# Side-chain changes in a minibinder against an SRPBCC domain-containing protein

The target is an SRPBCC domain-containing protein from Gammaproteobacteria.

Target sequence: MKMFTHTVVSDTVEINAPIELVWEILVDIAQYPHWNPFTVKIEGNLKVGNALDLHVNMPKRGDRVQTEIVEKIDAPHCLSWGMTLGLSPLLSALREQKLESISINRCSYVTSDRFSGLLSPLVYFLFYDDVYGGFNRVAYALKNKAEIAWKNQNYGDQHMRDMNKNTLLTSQNGN

Starting binder sequence: VRFDLPGLPPEEQLVQFFRFLFGDDDDDDDDDDDERIERLARRVIRADESGDDESVVRYAWDYL

Predicted starting complex, target first:
Amino acid sequence: MKMFTHTVVSDTVEINAPIELVWEILVDIAQYPHWNPFTVKIEGNLKVGNALDLHVNMPKRGDRVQTEIVEKIDAPHCLSWGMTLGLSPLLSALREQKLESISINRCSYVTSDRFSGLLSPLVYFLFYDDVYGGFNRVAYALKNKAEIAWKNQNYGDQHMRDMNKNTLLTSQNGN
Amino acid sequence: VRFDLPGLPPEEQLVQFFRFLFGDDDDDDDDDDDERIERLARRVIRADESGDDESVVRYAWDYL
Repeated sequence: MKMFTHTVVSDTVEINAPIELVWEILVDIAQYPHWNPFTVKIEGNLKVGNALDLHVNMPKRGDRVQTEIVEKIDAPHCLSWGMTLGLSPLLSALREQKLESISINRCSYVTSDRFSGLLSPLVYFLFYDDVYGGFNRVAYALKNKAEIAWKNQNYGDQHMRDMNKNTLLTSQNGN
Repeated sequence: VRFDLPGLPPEEQLVQFFRFLFGDDDDDDDDDDDERIERLARRVIRADESGDDESVVRYAWDYL
């Protein structure tokens, strides 16, 4: 069998937030409808081996619902799901979302989908524009979500420190 | 268009997959398209079982 392979890869996006914060957004699949413009909804439980129903925005080809299996959860670096067409595989697809730490408060994100099998060129031809565009929309939406969350967390921490100062001063005064 | 595979027999998986690829949001949701897709799935299954990779590729692209 001749194996054809085609890969769609997003831009690499730098995110000004700790990798662990970005990871928590990425694995919180119940919240995807609030921020993810490409995978607009996921049904199922995120656990290796489980099936997920992925609702995917495909502006040119039409929106899709696709069942895929969780392949890897390697916190905080890699989240992966995929599918194999069950006949002596005519098509395998593997979606990977990868994070790498740059510094304590900065990381990078890239996502890819690798199509393999006899039908890989056809899938790539039909869906490249929607997948590549969607991947970049996810990458920048994740960046925006994470950076807002990081700024809000820093504000919250400063507010808690200010409250603790006020509590200490109040206790001293109440004597 | 929906692509729900786990638990289906291989022929039905391929039918669903080709519906995912070809039979999406067109207004022409009629029985002729379903029959074409089912025939395509059968041809592709037989070619795949025979190791006839060229026919698998040709049948799928010719449907376009």

All structures and binding outcomes are predictions drawn from computer-generated interfaces, not measurements.

Variant 1. According to the model, alanine in place of binder Arg2 and valine in place of Leu21 likely have little effect on binding. Position 2 lets go of target Val65, and Val21 still reaches target Phe127 but not Leu122 or Leu126. The binder's strand also loses backbone hydrogen bonds to target Val65 and Thr67. The contacts do not explain this tolerance. The starting design remains the incumbent, the best design so far and the basis for further changes.

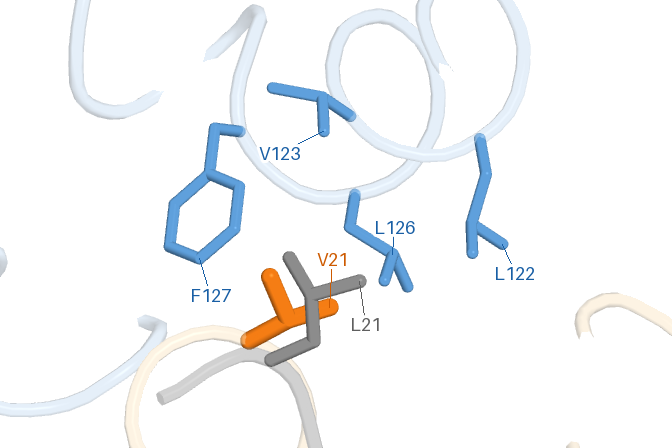
Valine in place of Leu21 near target Leu122, Leu126 and Phe127, with the old side chain gray, the new one orange and target residues blue. Here and below, any dashes link polar atoms that lie close in one sampled model; the text goes by what most predictions agree on, which may be fewer bonds.

Variant 2. With lysine in place of Phe18 and phenylalanine in place of Val56, the binder is predicted to bind far less tightly. The original residues rest against target Leu119 and Leu118, respectively, and the variant has no reliable modelled position. A charge beside these leucines, crowding by the new ring, or both may be responsible.

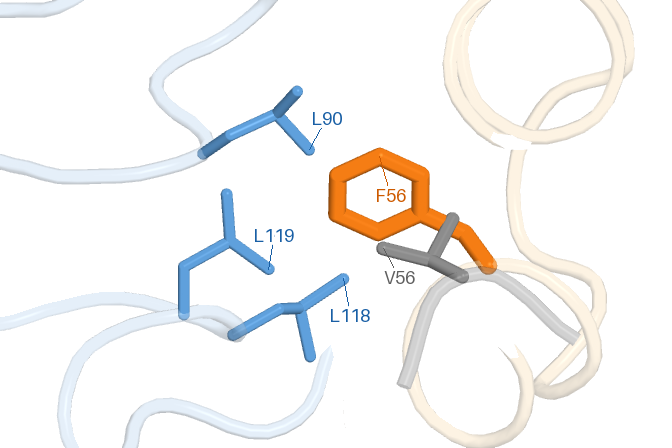
Phenylalanine in place of Val56, overlaid on the incumbent's pose near target Leu90, Leu118 and Leu119.

Variant 3. Lysine in place of Arg2, leucine in place of Phe17 and arginine in place of Phe20 appear to compromise predicted binding severely. No dependable complex emerges. In the incumbent, Phe17 lies among target Leu85, Leu91 and Leu119, while Phe20 meets target Arg64, Gln66 and Phe127. Leucine may underfill the first site, and arginine may repel target Arg64.

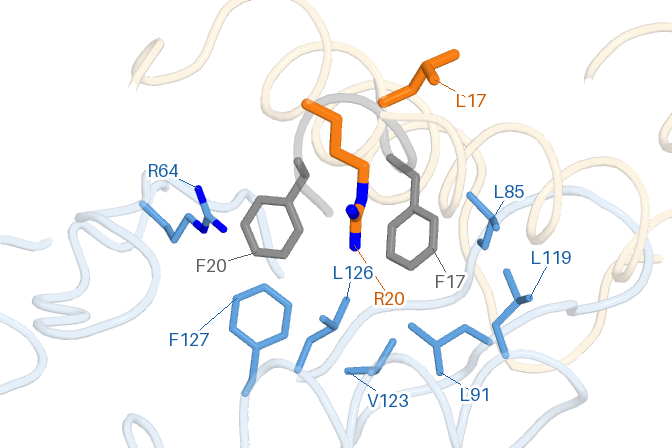
Arginine in place of Phe20 and leucine in place of Phe17, overlaid on the incumbent's pose near target Arg64, Leu85 and Phe127.

Variant 4. The variant with methionine in place of Leu14, glutamate in place of binder Asp53 and aspartate in place of Ala60 is expected to associate far less readily. Its placement is uncertain. Originally, Leu14 touches target Leu85 and Leu90, and binder Asp53 touches target Met1 and Leu118. Ala60 grazes target Leu119 and Leu122, where a carboxylate would plausibly be poorly solvated, although its effect is not isolated.

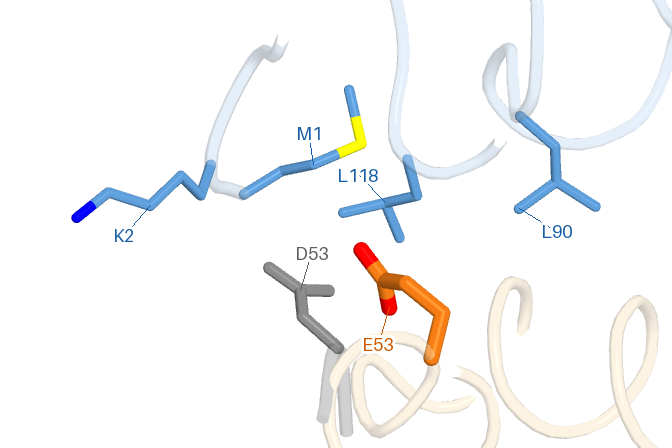
Glutamate in place of binder Asp53, overlaid on the incumbent's pose near target Met1, Lys2 and Leu118.

Variant 5. With glutamate in place of Leu14 and asparagine in place of Asp48, computed binding is greatly diminished. Glu14 and Asn48 form hydrogen bonds to the target backbone at Gly86 and Leu87, respectively, but position 14 loses target Leu90 and the binder's strand releases target Val65. The new bonds may not repay the cost of putting a charge among leucines.

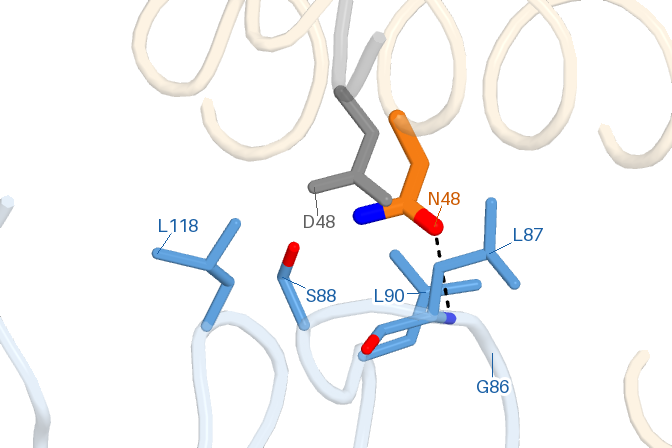
Asparagine in place of Asp48, near target Gly86, Leu87, Ser88 and Leu90.

Variant 6. Given alanine in place of Leu5, methionine in place of Phe17 and tryptophan in place of Asp24, the model expects weaker binding. Met17 keeps target Leu85 but loses Leu91 and Leu119, while neither Ala5 nor Trp24 makes lasting contact. Other contacts come and go, but a flexible chain probably fills this leucine cluster less well than a ring.

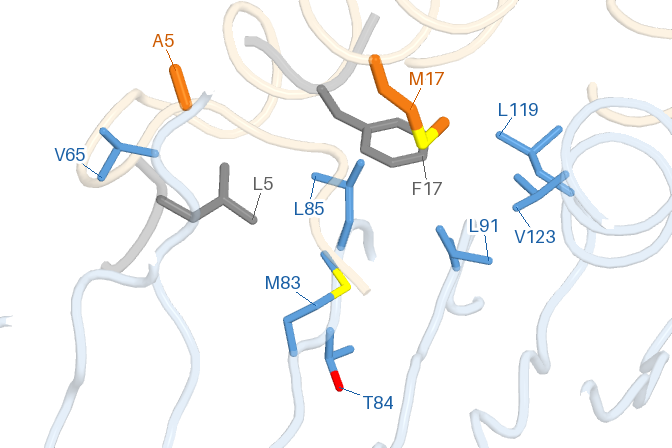
Methionine in place of Phe17 and alanine in place of Leu5, near target Met83, Leu85, Leu91 and Leu119.

Variant 7. The model suggests that methionine in place of Phe3 and alanine in place of Leu64 diminish binding. Met3 preserves the strand's backbone pairing but loses target Met83. Ala64 loses target Phe125 and only brushes Leu122, possibly leaving nonpolar surface exposed beside the binder's C-terminus.

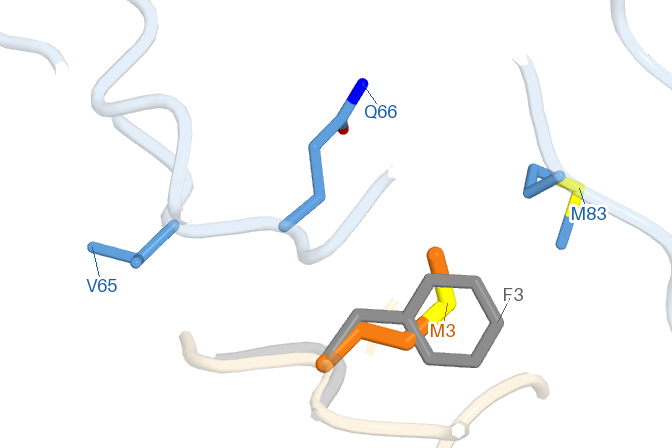
Methionine in place of Phe3, near target Val65, Gln66 and Met83.

Variant 8. With glutamine in place of Leu5 and serine in place of Trp61, the binder is predicted to hold the target far less tightly. Trp61, on the third helix, covers target Pro121, Leu122 and Phe125, whereas serine makes no stable contact. Gln5 merely skims target Thr67, and strand hydrogen bonds disappear. Losing the broad indole surface is a plausible cause.

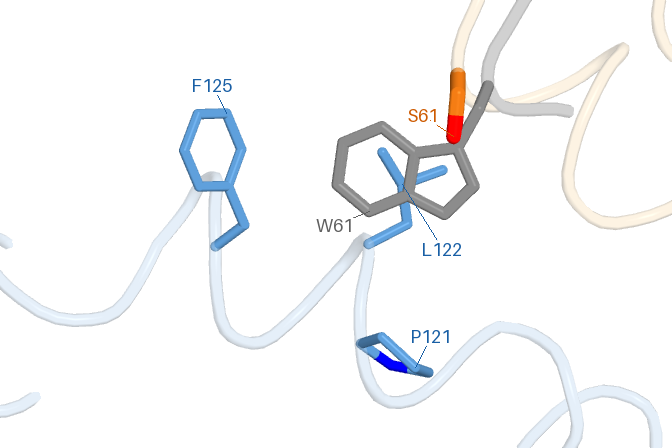
Serine in place of Trp61, near target Pro121, Leu122 and Phe125.

Variant 9. Leucine in place of Phe20 and histidine in place of Leu21 appear to weaken modelled binding sharply. The variant cannot be placed with confidence. Both original residues, on the first helix, meet target Phe127, and Leu21 also meets target Leu122 and Leu126. This greasy patch may suit neither a smaller residue at position 20 nor a polar one at 21.

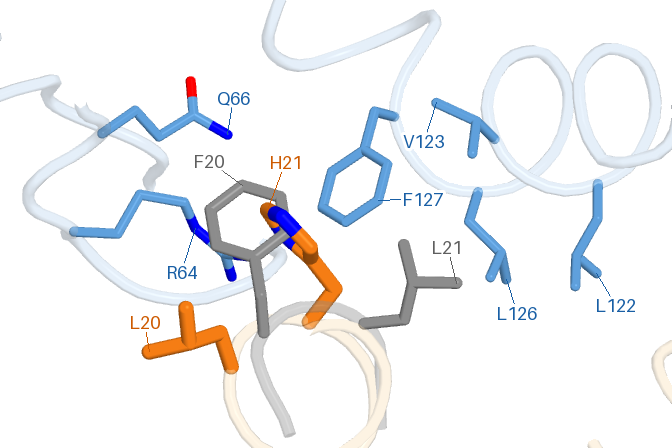
Histidine in place of Leu21 and leucine in place of Phe20, near target Arg64, Leu122, Leu126 and Phe127.

Variant 10. A binder carrying isoleucine in place of Phe3 and phenylalanine in place of Leu14 is expected to associate less readily. Ile3 loses target Met83 and the backbone bond to target Val65. Phe14 keeps the leucine's partners and adds target Gly86, yet binder Leu64 slips off target Phe125. The altered shapes may disturb how the binder sits.

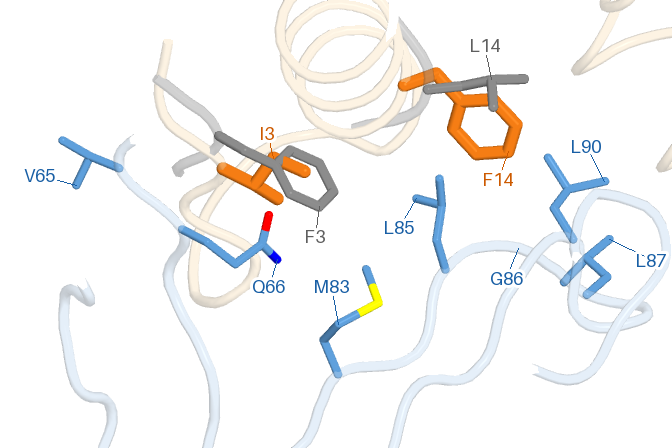
Isoleucine in place of Phe3 and phenylalanine in place of Leu14, near target Val65, Met83, Leu85 and Leu90.

Variant 11. With isoleucine in place of Val1, alanine in place of Arg2 and methionine in place of Gln13, predicted binding is diminished. The first two residues disengage from target Asp63 through Val65, binder Phe3 loses its backbone pairing, and position 13 still only grazes target Leu85. Since variant 1 tolerates Ala2 and partial unpairing, the fuller release of the strand may matter here.

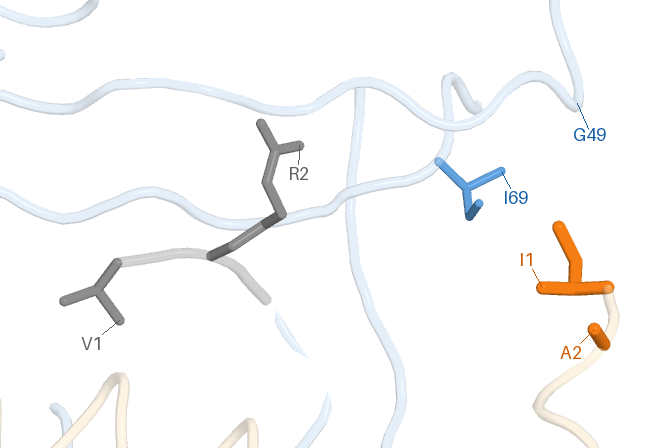
Isoleucine in place of Val1 and alanine in place of Arg2, with the incumbent overlaid on the new pose near target Gly49 and Ile69.

Variant 12. Given isoleucine in place of both Phe3 and Leu5, and tyrosine in place of Phe18, the model expects much poorer binding. It finds no trustworthy arrangement. Originally, Phe3 lies against target Gln66 and Met83, Leu5 makes only glancing contact, and Phe18 meets target Leu119. A hydroxyl beside that leucine may be costly, though Ile3 also appears in the weaker variant 10.

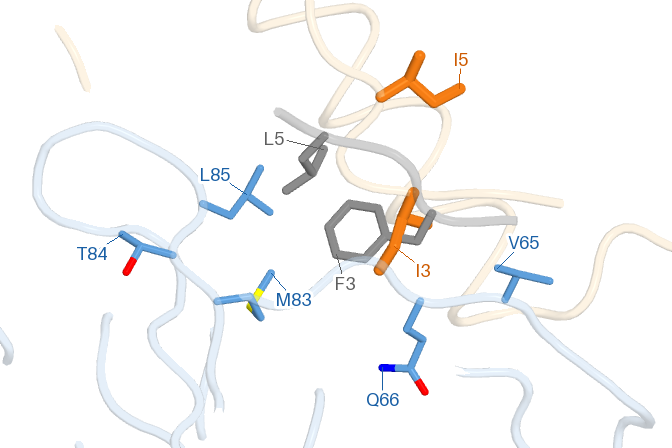
Isoleucine in place of Phe3 and Leu5, near target Val65, Gln66, Met83 and Leu85.

Variant 13. By the model's account, leucine in place of both Phe20 and Trp61 likely reduces binding greatly. The bound geometry is unresolved. The changes remove rings that lie against target Phe127 and Phe125, respectively, suggesting that hydrophobicity alone is insufficient at one or both positions.

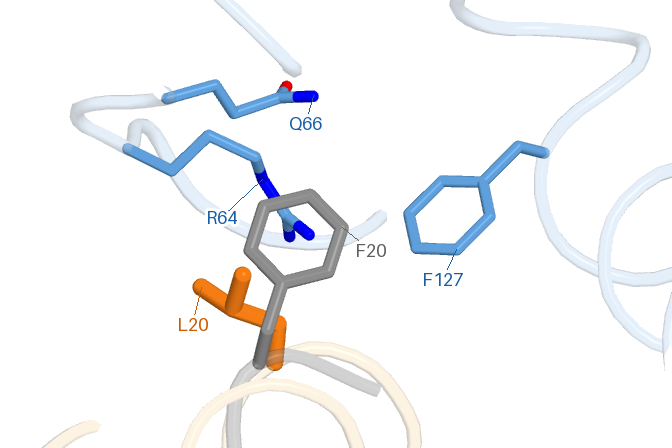
Leucine in place of Phe20, near target Arg64, Gln66 and Phe127.

Variant 14. With methionine in place of Phe3 and histidine in place of Asp48, the binder is predicted to bind more tightly. His48, on the second helix, trades target Leu90 for contact with Leu87 and a hydrogen bond to the Ser88 backbone. Met3 keeps its backbone pairing but loses side-chain packing, and the backbone of binder Gly23 gains a bond to target Arg64. Because Met3 also occurs in the weaker variant 7, histidine is the likelier contributor, perhaps suiting this leucine-rich loop better than a carboxylate, but it is not tested alone. This variant becomes the incumbent.

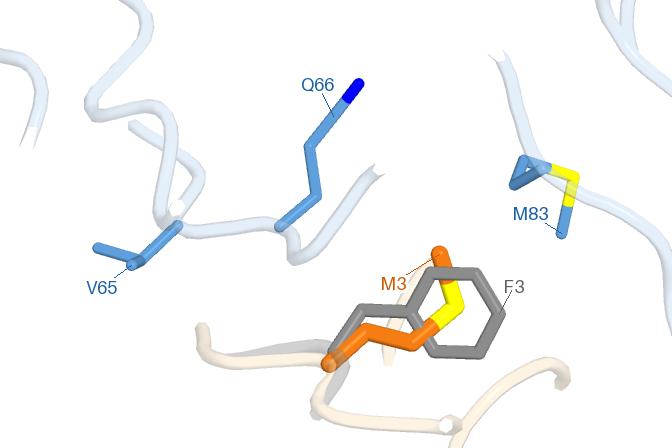
Methionine in place of Phe3, beside target Val65, Gln66 and Met83.

Variant 15. Methionine in place of Leu5, glutamine in place of Gly23 and glycine in place of Ile45 appear roughly neutral in the prediction. Met5 settles against target Leu85, Gln23 keeps the backbone bond to target Arg64, and Gly45 gives up a marginal contact. Losses elsewhere, including those at target Gly86, Leu87 and Leu122, may offset the gains. The incumbent stands.

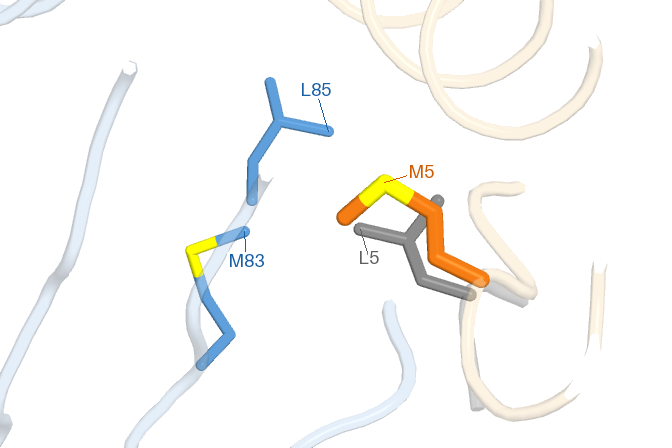
Methionine in place of Leu5, near target Met83 and Leu85.

Variant 16. The variant with arginine in place of Pro6, tyrosine in place of Phe20 and leucine in place of Gly23 is expected to associate more readily than the incumbent. Tyr20 retains the ring's packing and adds a hydrogen bond to target Gln66, suggesting that a hydroxyl suits this partly polar site. Arg6 reaches target Ala51 as well as Thr67, and Leu23 keeps the backbone bond to target Arg64. Binder Asp4 loses its bond to target Thr67, and binder Leu64 leaves target Leu122. No single change can be credited, and all three pass into the new incumbent.

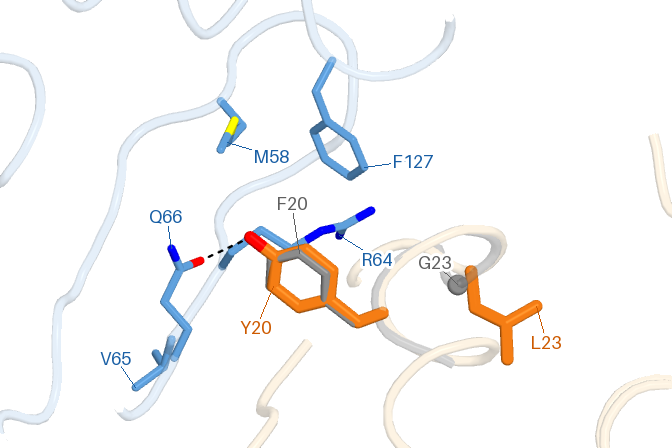
Tyrosine in place of Phe20 and leucine in place of Gly23, near target Arg64, Gln66 and Phe127.

Variant 17. With leucine in place of Met3, glutamate in place of Gln13 and leucine in place of Phe17, computed binding falls steeply. No convincing complex forms. In the incumbent, Met3 pairs with the target strand, Gln13 bonds to the backbone of target Gly86, and Phe17 contacts target Leu85, Leu91, Leu119 and Val123. Glutamate lacks glutamine's hydrogen-bond donor, and leucine may again underfill the cluster.

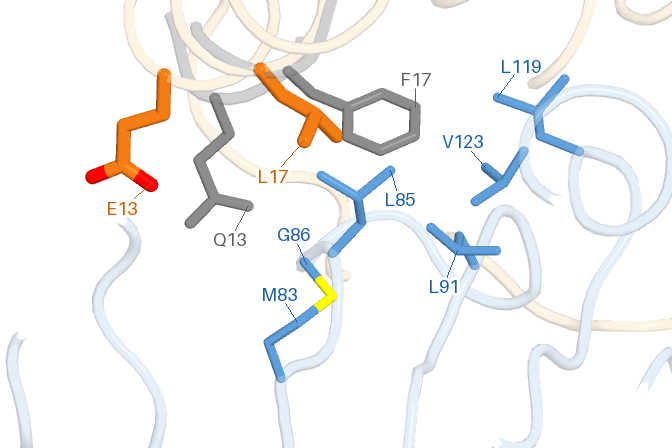
Leucine in place of Phe17 and glutamate in place of Gln13, overlaid on the incumbent's pose near target Leu85, Gly86, Leu91 and Leu119.

The best design overall is variant 16, which carries Met3, Arg6, Tyr20, Leu23 and His48 and is predicted to bind far better than the start, with a confidently modelled interface.

Final sequence: VRMDLRGLPPEEQLVQFFRYLFLDDDDDDDDDDDERIERLARRVIRAHESGDDESVVRYAWDYL

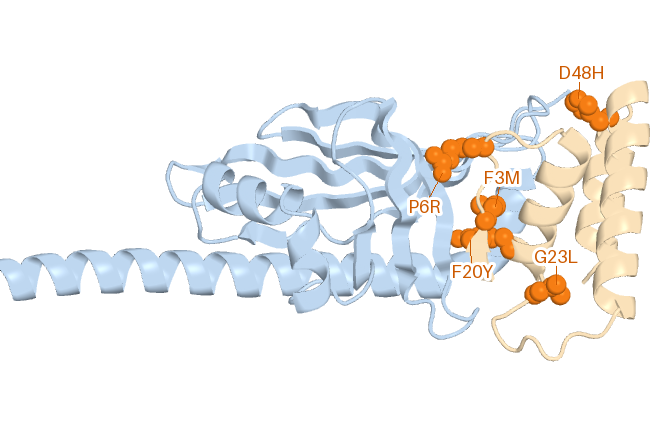
The final complex, with the target pale blue, the binder pale orange and side chains that differ from the start as orange spheres.

The predictions favor a binder that covers the target's nonpolar surface with large side chains: aromatic rings at binder positions 17, 18 and 61, leucine at 14 and probably 64, and a nonpolar residue at 21. At the edges they favor tyrosine at 20 beside target Gln66, histidine at 48 beside target Leu87 and Ser88, and an N-terminal strand paired with the target backbone from Asp63 to Thr67. Binder positions 2 and 23 seem more permissive. The predictions disfavor charges at 14, 18 or 60 and the removal of rings at 17, 20 or 61, although each preference is inferred from changes made in combination.